# Designing a nanobody against a DUF3791 domain-containing protein

The target, a DUF3791 domain-containing protein from the FCB group: MDKYRIPYLNMIVRKFAERYSLTLQNAFEYLLKFGGMKYLIDFYEIEHTLPIEDTLDELAATCCDAGGSIK

The starting nanobody: QVQLVESGGGLVQVGGSLRLSCVVSGSIFSIGIVGWYRQAPGKRREMVADINSSDIIRYAGSVKGRFTISRDNAKKTSYLQMNNVKPEDTGVYYCRLRGSGQYWGQGTQVTVSS

In silico complex, binder last:
């Protein structure tokens, strides 16, 4: 993992936790379990250029498609 | 300014194959994420496949090994090759472009019959 991507990933996890009223640990575990972290890593080149709210929407949809309950 | 037009939908028998095409008008095709989504009656729209400008691909688990997404930057076209189709693949298939905005086509119907 490129070390310049780590601050972005950490920021997105924090924003996801804030948006859905989760602890940081629960947000991270949820995104990891339901494929959100893999999406962020694989599609970083585009996602880090987009509005944060649009990325959070995509993460919620990605995780929901994989069985997650957050919508 | 950006328009997506899907084609290639139709009736296909279980176990058969069908190839969908999405032609994108506009300059952002080559830098965005092109995706295919589908919606069956009574269900919400779900991701089928995404491909980015570096050919990193994501598939829904239900289609892995059966569907292949690709892109042709010269033609500004994405393809979804659907092989070994199943009844659950029935639905309206939408092309999506995600970049400096999010753009959708109008959809093409795929119906899998026995």
């Amino acid at each position: 993992m490129d070390k310049y991507r780590i601050p972005y990933l950490n920021m997105i996890v924090r924003k996801f936790a804030e948006r859905y009223s989760l602890t940081l640990q629960n947000a991270f575990e949820y995104l990891l379990k339901f494929g959100g972290m893999k999406y962020l890593i694989d599609f970083y080149e585009i996602e880090h250029t987009l509005p944060i709210e649009d990325t959070l929407d995509e993460l919620a949809a990605t995780c929901c498609d994989a069985g997650g309950s957050i919508k | 300014q950006v328009q997506l037009v899907e084609s290639g939908g139709g009736l296909v028998q279980v176990g058969g194959s069908l190839r969908l095409s999405c032609v994108v008008s506009g300059s952002i095709f080559s830098i965005g994420i092109v995706g295919w989504y589908r919606q069956a009656p009574g269900k919400r729209r779900e991701m089928v496949a995404d491909i980015n400008s570096s050919d990193i691909i994501r598939y829904a688990g239900s289609v892995k090994g059966r569907f292949t997404i690709s892109r042709d930057n010269a033609k500004k076209t994405s393809y979804l090759q659907m092989n070994n189709v199943k009844p659950e693949d029935t639905g309206v298939y939408y092309c999506r472009l995600r970049g400096s905005g999010q753009y959708w086509g109008q959809g093409t119907q795929v119906t899998v019959s026995s």

The site is mostly helical. Target Tyr39, Phe43 and Ile46 offer a hydrophobic surface beside acidic Glu47 and Glu58, and the binder meets it with all three CDR loops. Numbering is sequential along each chain and follows no antibody scheme.

All structures and outcomes here come from computation, not experiment. Each round makes one or more swaps in the parent, the best binder so far.

## Round 1: Ile33Tyr and Asp50Leu

Ile33 (CDR1) rests against target Phe43 and Ile46. Binder Asp50 (CDR2) touches target Phe43, near the like-charged Glu58. If both swaps go ahead, the parent is predicted to remain much the better binder.

Tyr33 hydrogen-bonds to target Tyr39 and Glu58, and binder Leu50 meets target Tyr39 and Phe43. However, binder Arg58 loses target Tyr39, Glu58 and Thr62, suggesting that the newcomers displace it.

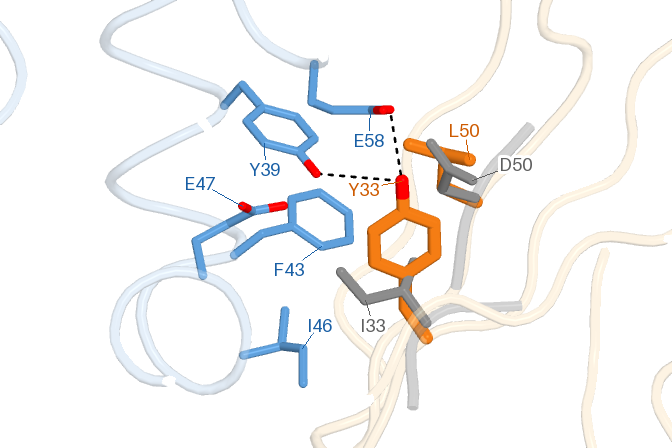
Ile33Tyr and Asp50Leu (old side chains gray, new orange) with target Tyr39, Phe43 and Glu58 (blue). The close-ups each come from a single predicted structure, whose polar contacts are dashed; the text counts only contacts that most of the models share.

## Round 2: Arg58Leu

Arg58 (CDR2) lies against target Tyr39 and Phe43, salt-bridges Glu58 and hydrogen-bonds to Thr62. With leucine, the modelled interaction suffers badly. No reliable pose emerges, plausibly because leucine lacks arginine's reach and polar tip.

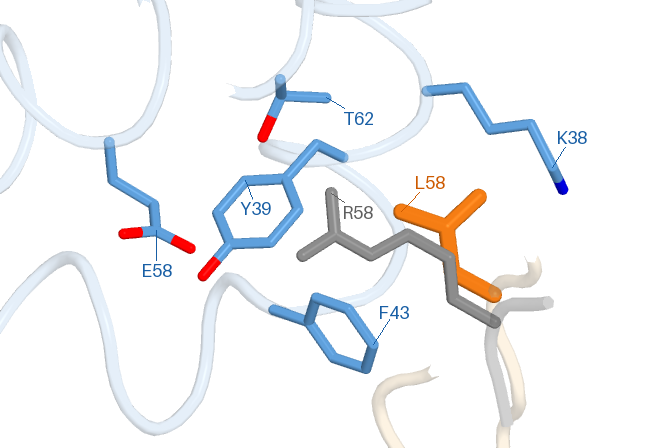
Arg58Leu with target Tyr39, Phe43, Glu58 and Thr62.

## Round 3: Ile33Phe and Arg98Tyr

Ile33 covers target Phe43 and Ile46. Binder Arg98 (CDR3) pairs with target Glu47 and Glu58, touches Leu50 and hydrogen-bonds to Asp54's backbone. These swaps yield a binder expected to grip far less firmly. Its placement is uncertain; crowding or lost charge could be responsible.

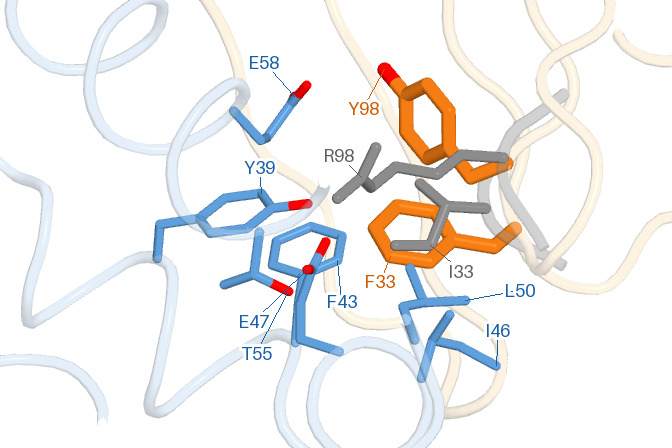
Arg98Tyr and Ile33Phe, overlaid on the parent's pose, with target Phe43, Glu47 and Glu58.

## Round 4: Ile31Met, Asn52His and Arg58Tyr

Binder Ile31 (CDR1) grazes target Ile46, while binder Asn52 (CDR2) and Arg58 contact target Phe43. Should the binder carry these swaps, its predicted affinity falls steeply. No clear pose forms, and losing arginine's salt bridge is one likely cause.

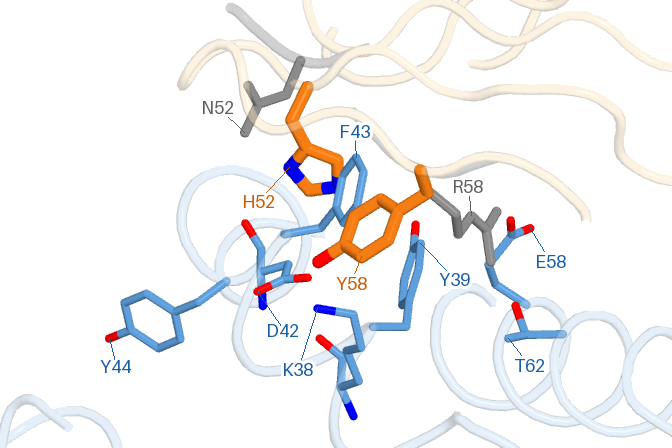
Arg58Tyr and Asn52His, overlaid on the parent's pose, with target Tyr39, Phe43 and Glu58.

## Round 5: Ser100Arg

Ser100 (CDR3) brushes target Leu50. Judged against the parent, the variant's modelled hold is looser. Arg100 also only brushes that leucine, while binder Arg98 gains contact with target Asp54 but loses its bridge to Glu58. The added charge may push its neighbour aside.

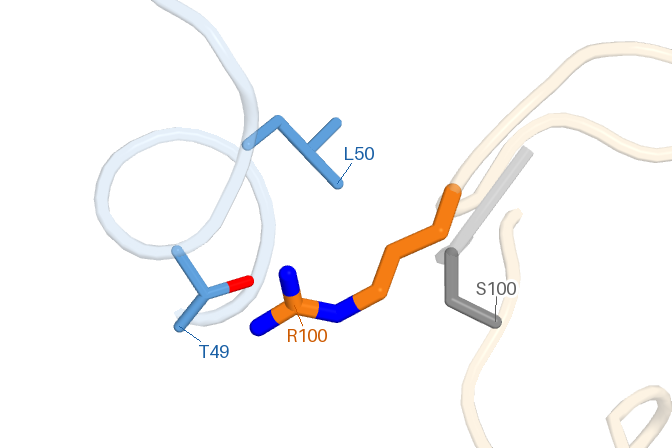
Ser100Arg with target Thr49 and Leu50.

## Round 6: Gly99Arg and Gln102Asp

In CDR3, Gly99 skims target Ile46 and Leu50, and Gln102 skims target Glu58. For binding, these swaps are predicted to make the design far inferior. Its pose is unresolved; arginine may not fit, and aspartate may repel the target's acids.

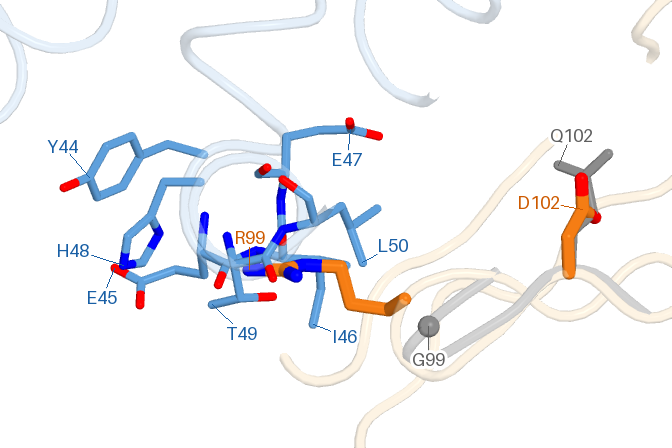
Gly99Arg and Gln102Asp, overlaid on the parent's pose, with target Ile46, Glu47 and Leu50.

## Round 7: Ile56Tyr

Ile56 (CDR2) leans on target Asp42. If tyrosine replaces it, the parent is expected to bind far better. The variant cannot be placed reliably, perhaps because the ring is too bulky.

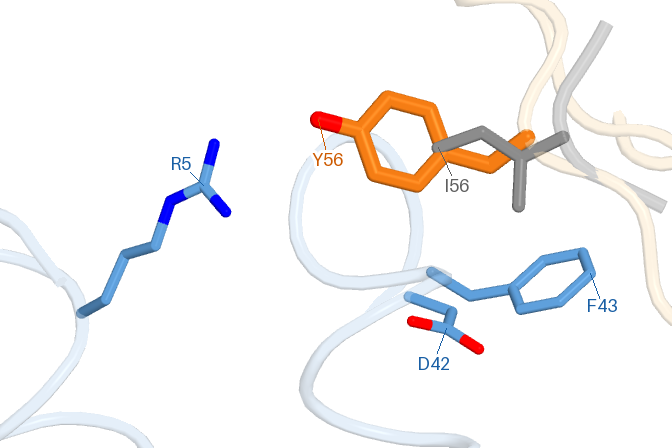
Ile56Tyr with target Arg5, Asp42 and Phe43.

## Round 8: Gln102Arg

Gln102 just reaches target Glu58. With arginine, the computed interaction suffers. Arg102 forms salt bridges with target Asp57 and Glu58, so the contacts do not explain the decline.

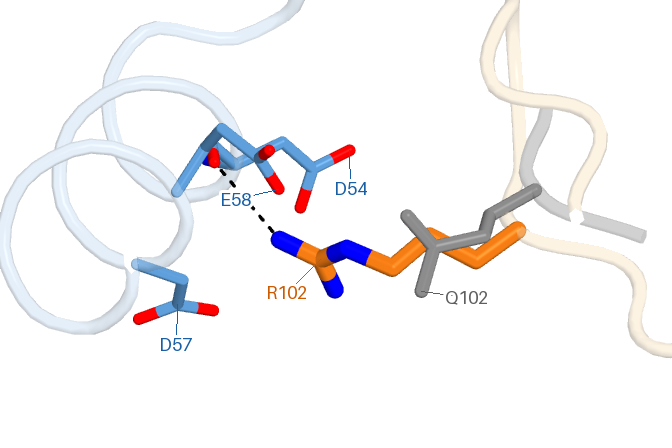
Gln102Arg with target Asp54, Asp57 and Glu58.

## Round 9: Ile56Leu, Arg98Pro and Ser100Gly

Ile56 contacts target Asp42, binder Arg98 bridges the target's glutamates, and binder Ser100 grazes target Leu50. The swaps yield a much weaker predicted grip, with no dependable pose. Proline removes a charge and, alongside glycine, may reshape CDR3.

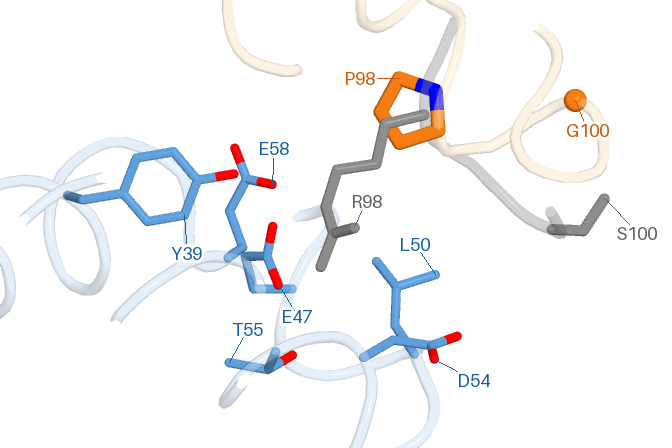
Arg98Pro and Ser100Gly, overlaid on the parent's pose, with target Glu47, Leu50 and Glu58.

## Round 10: Asn52Ala

Asn52 sits against target Phe43. Should the binder carry alanine here, its predicted affinity rises, and this variant becomes the parent.

Ala52 keeps that contact, and binder Arg98 gains a hydrogen bond to target Tyr39. A methyl group probably suits the aromatic surface better than an amide, which is costly to strip of water.

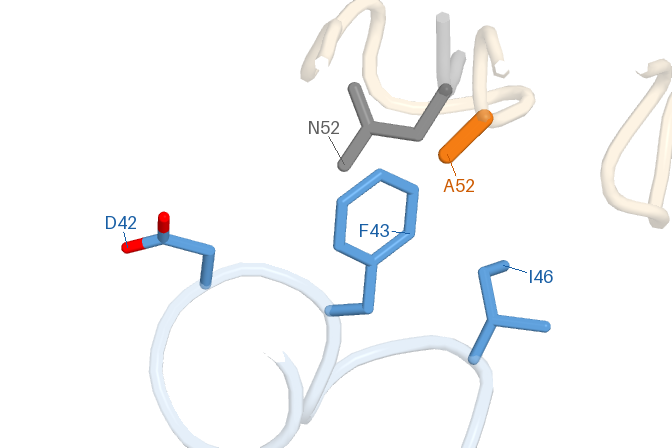
Asn52Ala with target Asp42, Phe43 and Ile46.

## Round 11: Ile56Phe, Arg58Ile and Gly99Asp

Ile56 now touches target Asp42 and Phe43. Binder Arg58 still bridges to target Glu58, and binder Gly99 skims target Leu50. Against the parent, the variant's computed hold is far looser. Its pose is unsettled, possibly because removing a base and adding an acid suits this acidic site poorly.

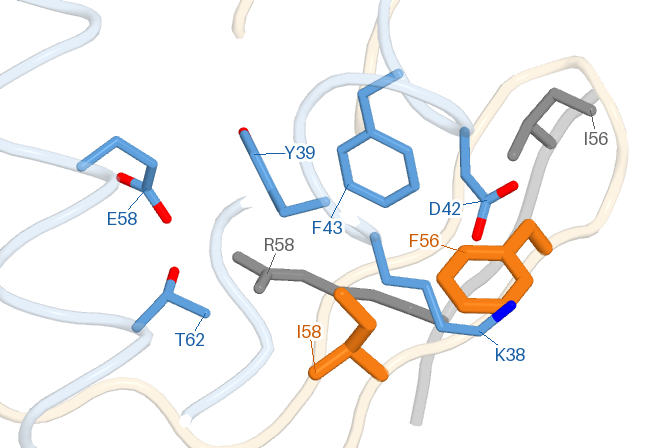
Arg58Ile and Ile56Phe with target Asp42, Phe43 and Glu58.

## Round 12: Ile33Phe and Ser53Arg

Ile33 lies on target Phe43 and Ile46, and binder Ser53 (CDR2) brushes the latter. These swaps are expected to make a far inferior binder. No trustworthy pose results; either larger side chain might crowd the patch.

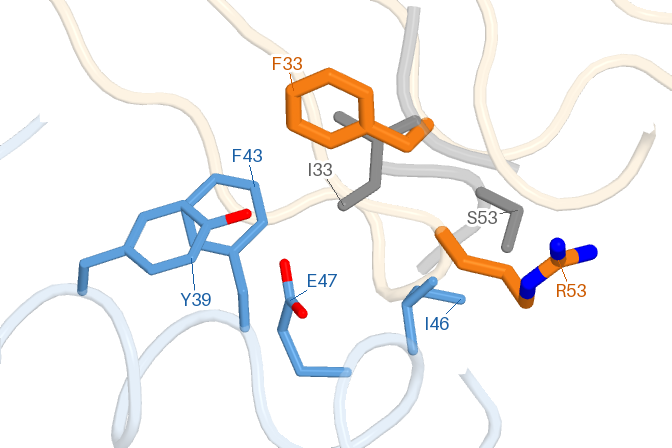
Ile33Phe and Ser53Arg, overlaid on the parent's pose, with target Phe43 and Ile46.

## Round 13: Arg58Tyr and Arg98Tyr

In this parent, the arginines pair with target Glu58 and Glu47 respectively, and both contact target Tyr39. If both become tyrosine, the parent stays far ahead in predicted binding. The variant finds no convincing position, probably because neutral rings cannot replace salt bridges.

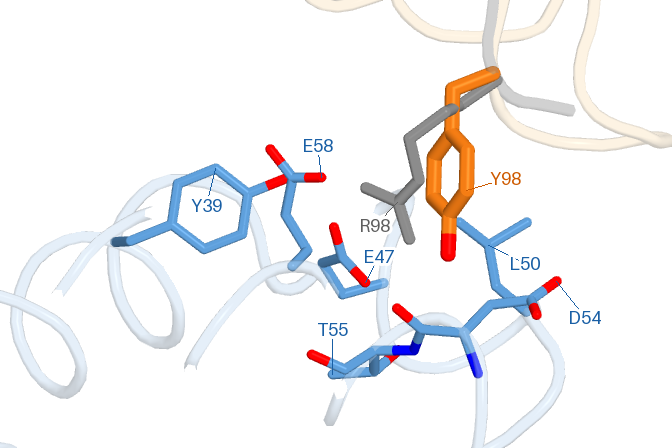
Arg98Tyr, overlaid on the parent's pose, with target Tyr39, Glu47 and Glu58.

## Round 14: Ile31Pro and Gly99Ala

Ile31 and Gly99 lightly touch target Ile46 and Leu50, respectively. With both swapped, the modelled interaction benefits, and the pair is carried forward.

The light contacts persist, with Ala99 also grazing target Pro51. Both swaps restrict the backbone and may steady their loops, but neither can be credited alone.

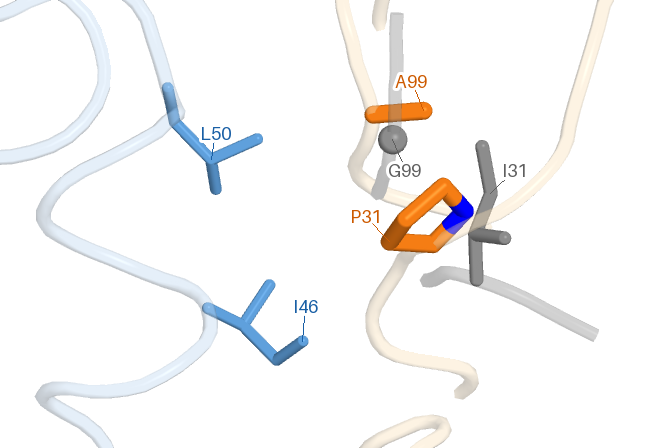
Gly99Ala and Ile31Pro with target Ile46 and Leu50.

## Round 15: Ala52Lys, Arg58Tyr and Arg96Ser

Ala52 meets target Phe43, while binder Arg58 and Arg96 (CDR3) both pair with target Glu58. The swaps yield a binder predicted to grip far less firmly. Its pose is doubtful, plausibly because those bridges are removed and lysine puts a charge against a hydrophobic surface.

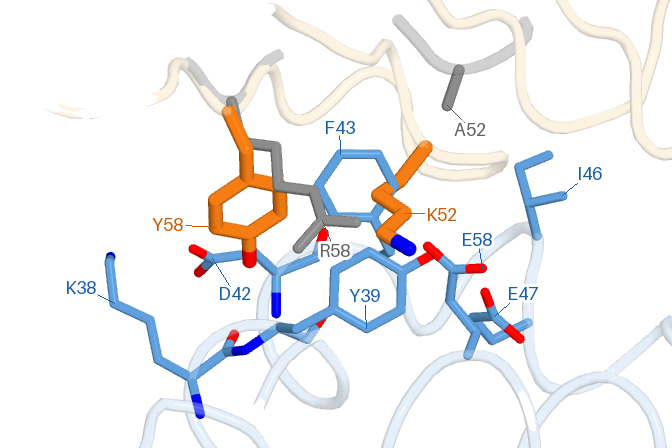
Arg58Tyr and Ala52Lys, overlaid on the parent's pose, with target Tyr39, Phe43 and Glu58.

## Round 16: Ser53Asn

Ser53 only grazes target Ile46. Should the binder carry asparagine, its computed affinity holds about steady, and the parent is kept. Asn53 makes no lasting contact, suggesting that the original touch matters little.

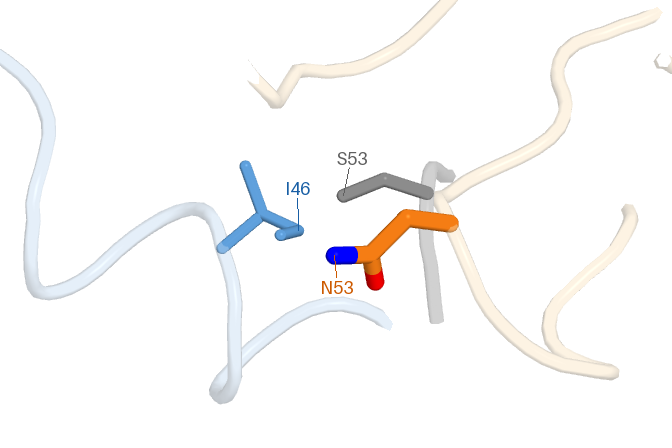
Ser53Asn with target Ile46.

## Round 17: Ile28Leu, Gly32Ser and Asp55Gly

Ile28 (CDR1) and Asp55 (CDR2) make no persistent target contact, while Gly32 (CDR1) brushes target Ile46. Judged against the parent, the variant's predicted hold is firmer, and all three swaps are kept.

Their own contacts are unchanged, but binder Ala52 and Ser54 now settle against target Ile46. Glycine may let CDR2 bend closer, and shedding an acid may ease repulsion, though no swap is tested alone.

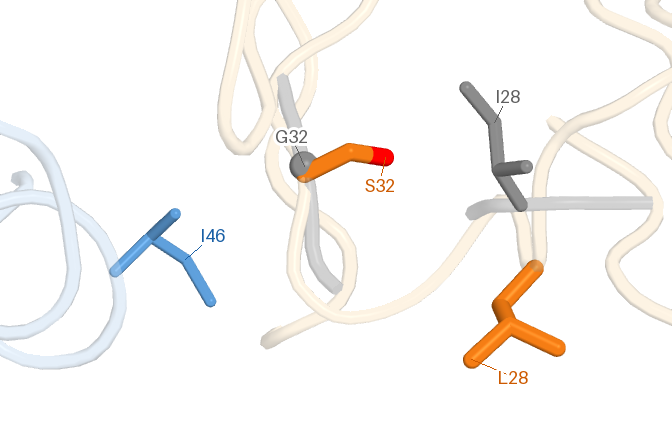
Gly32Ser and Ile28Leu with target Ile46.

## The resulting design

The best design carries Ile28Leu, Ile31Pro, Gly32Ser, Asn52Ala, Asp55Gly and Gly99Ala, and is predicted to bind far better than the starting nanobody.

Its sequence: QVQLVESGGGLVQVGGSLRLSCVVSGSLFSPSIVGWYRQAPGKRREMVADIASSGIIRYAGSVKGRFTISRDNAKKTSYLQMNNVKPEDTGVYYCRLRASGQYWGQGTQVTVSS

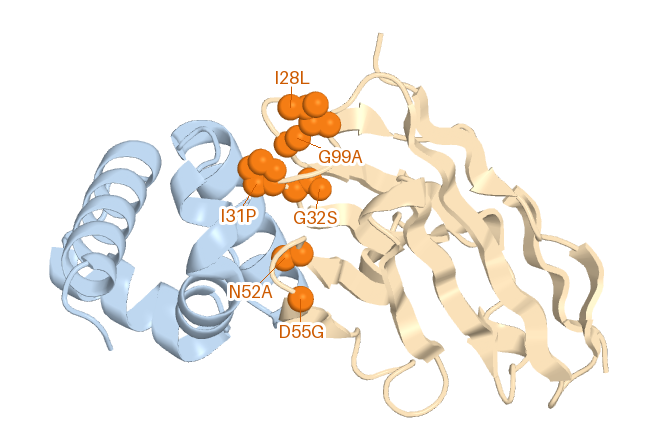
The final complex, with the target pale blue, the binder pale orange and side chains that differ from the start as orange spheres.

## What this target wants

The predictions favor arginines at binder positions 58, 96 and 98, converging on target Glu58. Arg58 has the clearest support, since replacing it alone with leucine is very costly; the others are changed only in combination.

Over target Phe43 and Ile46, they favor modest aliphatic side chains: binder Ile33, Ala52 and Ile56. The predicted gains come with Ala52 and with mostly small residues around the rim, leaving the arginines in place.

They disfavor aromatic rings at binder position 56 and probably 33, as well as any variant lacking a central arginine. Extra positive charge is no shortcut, however: despite the acidic site, arginine at binder position 100 or 102 lowers predicted binding.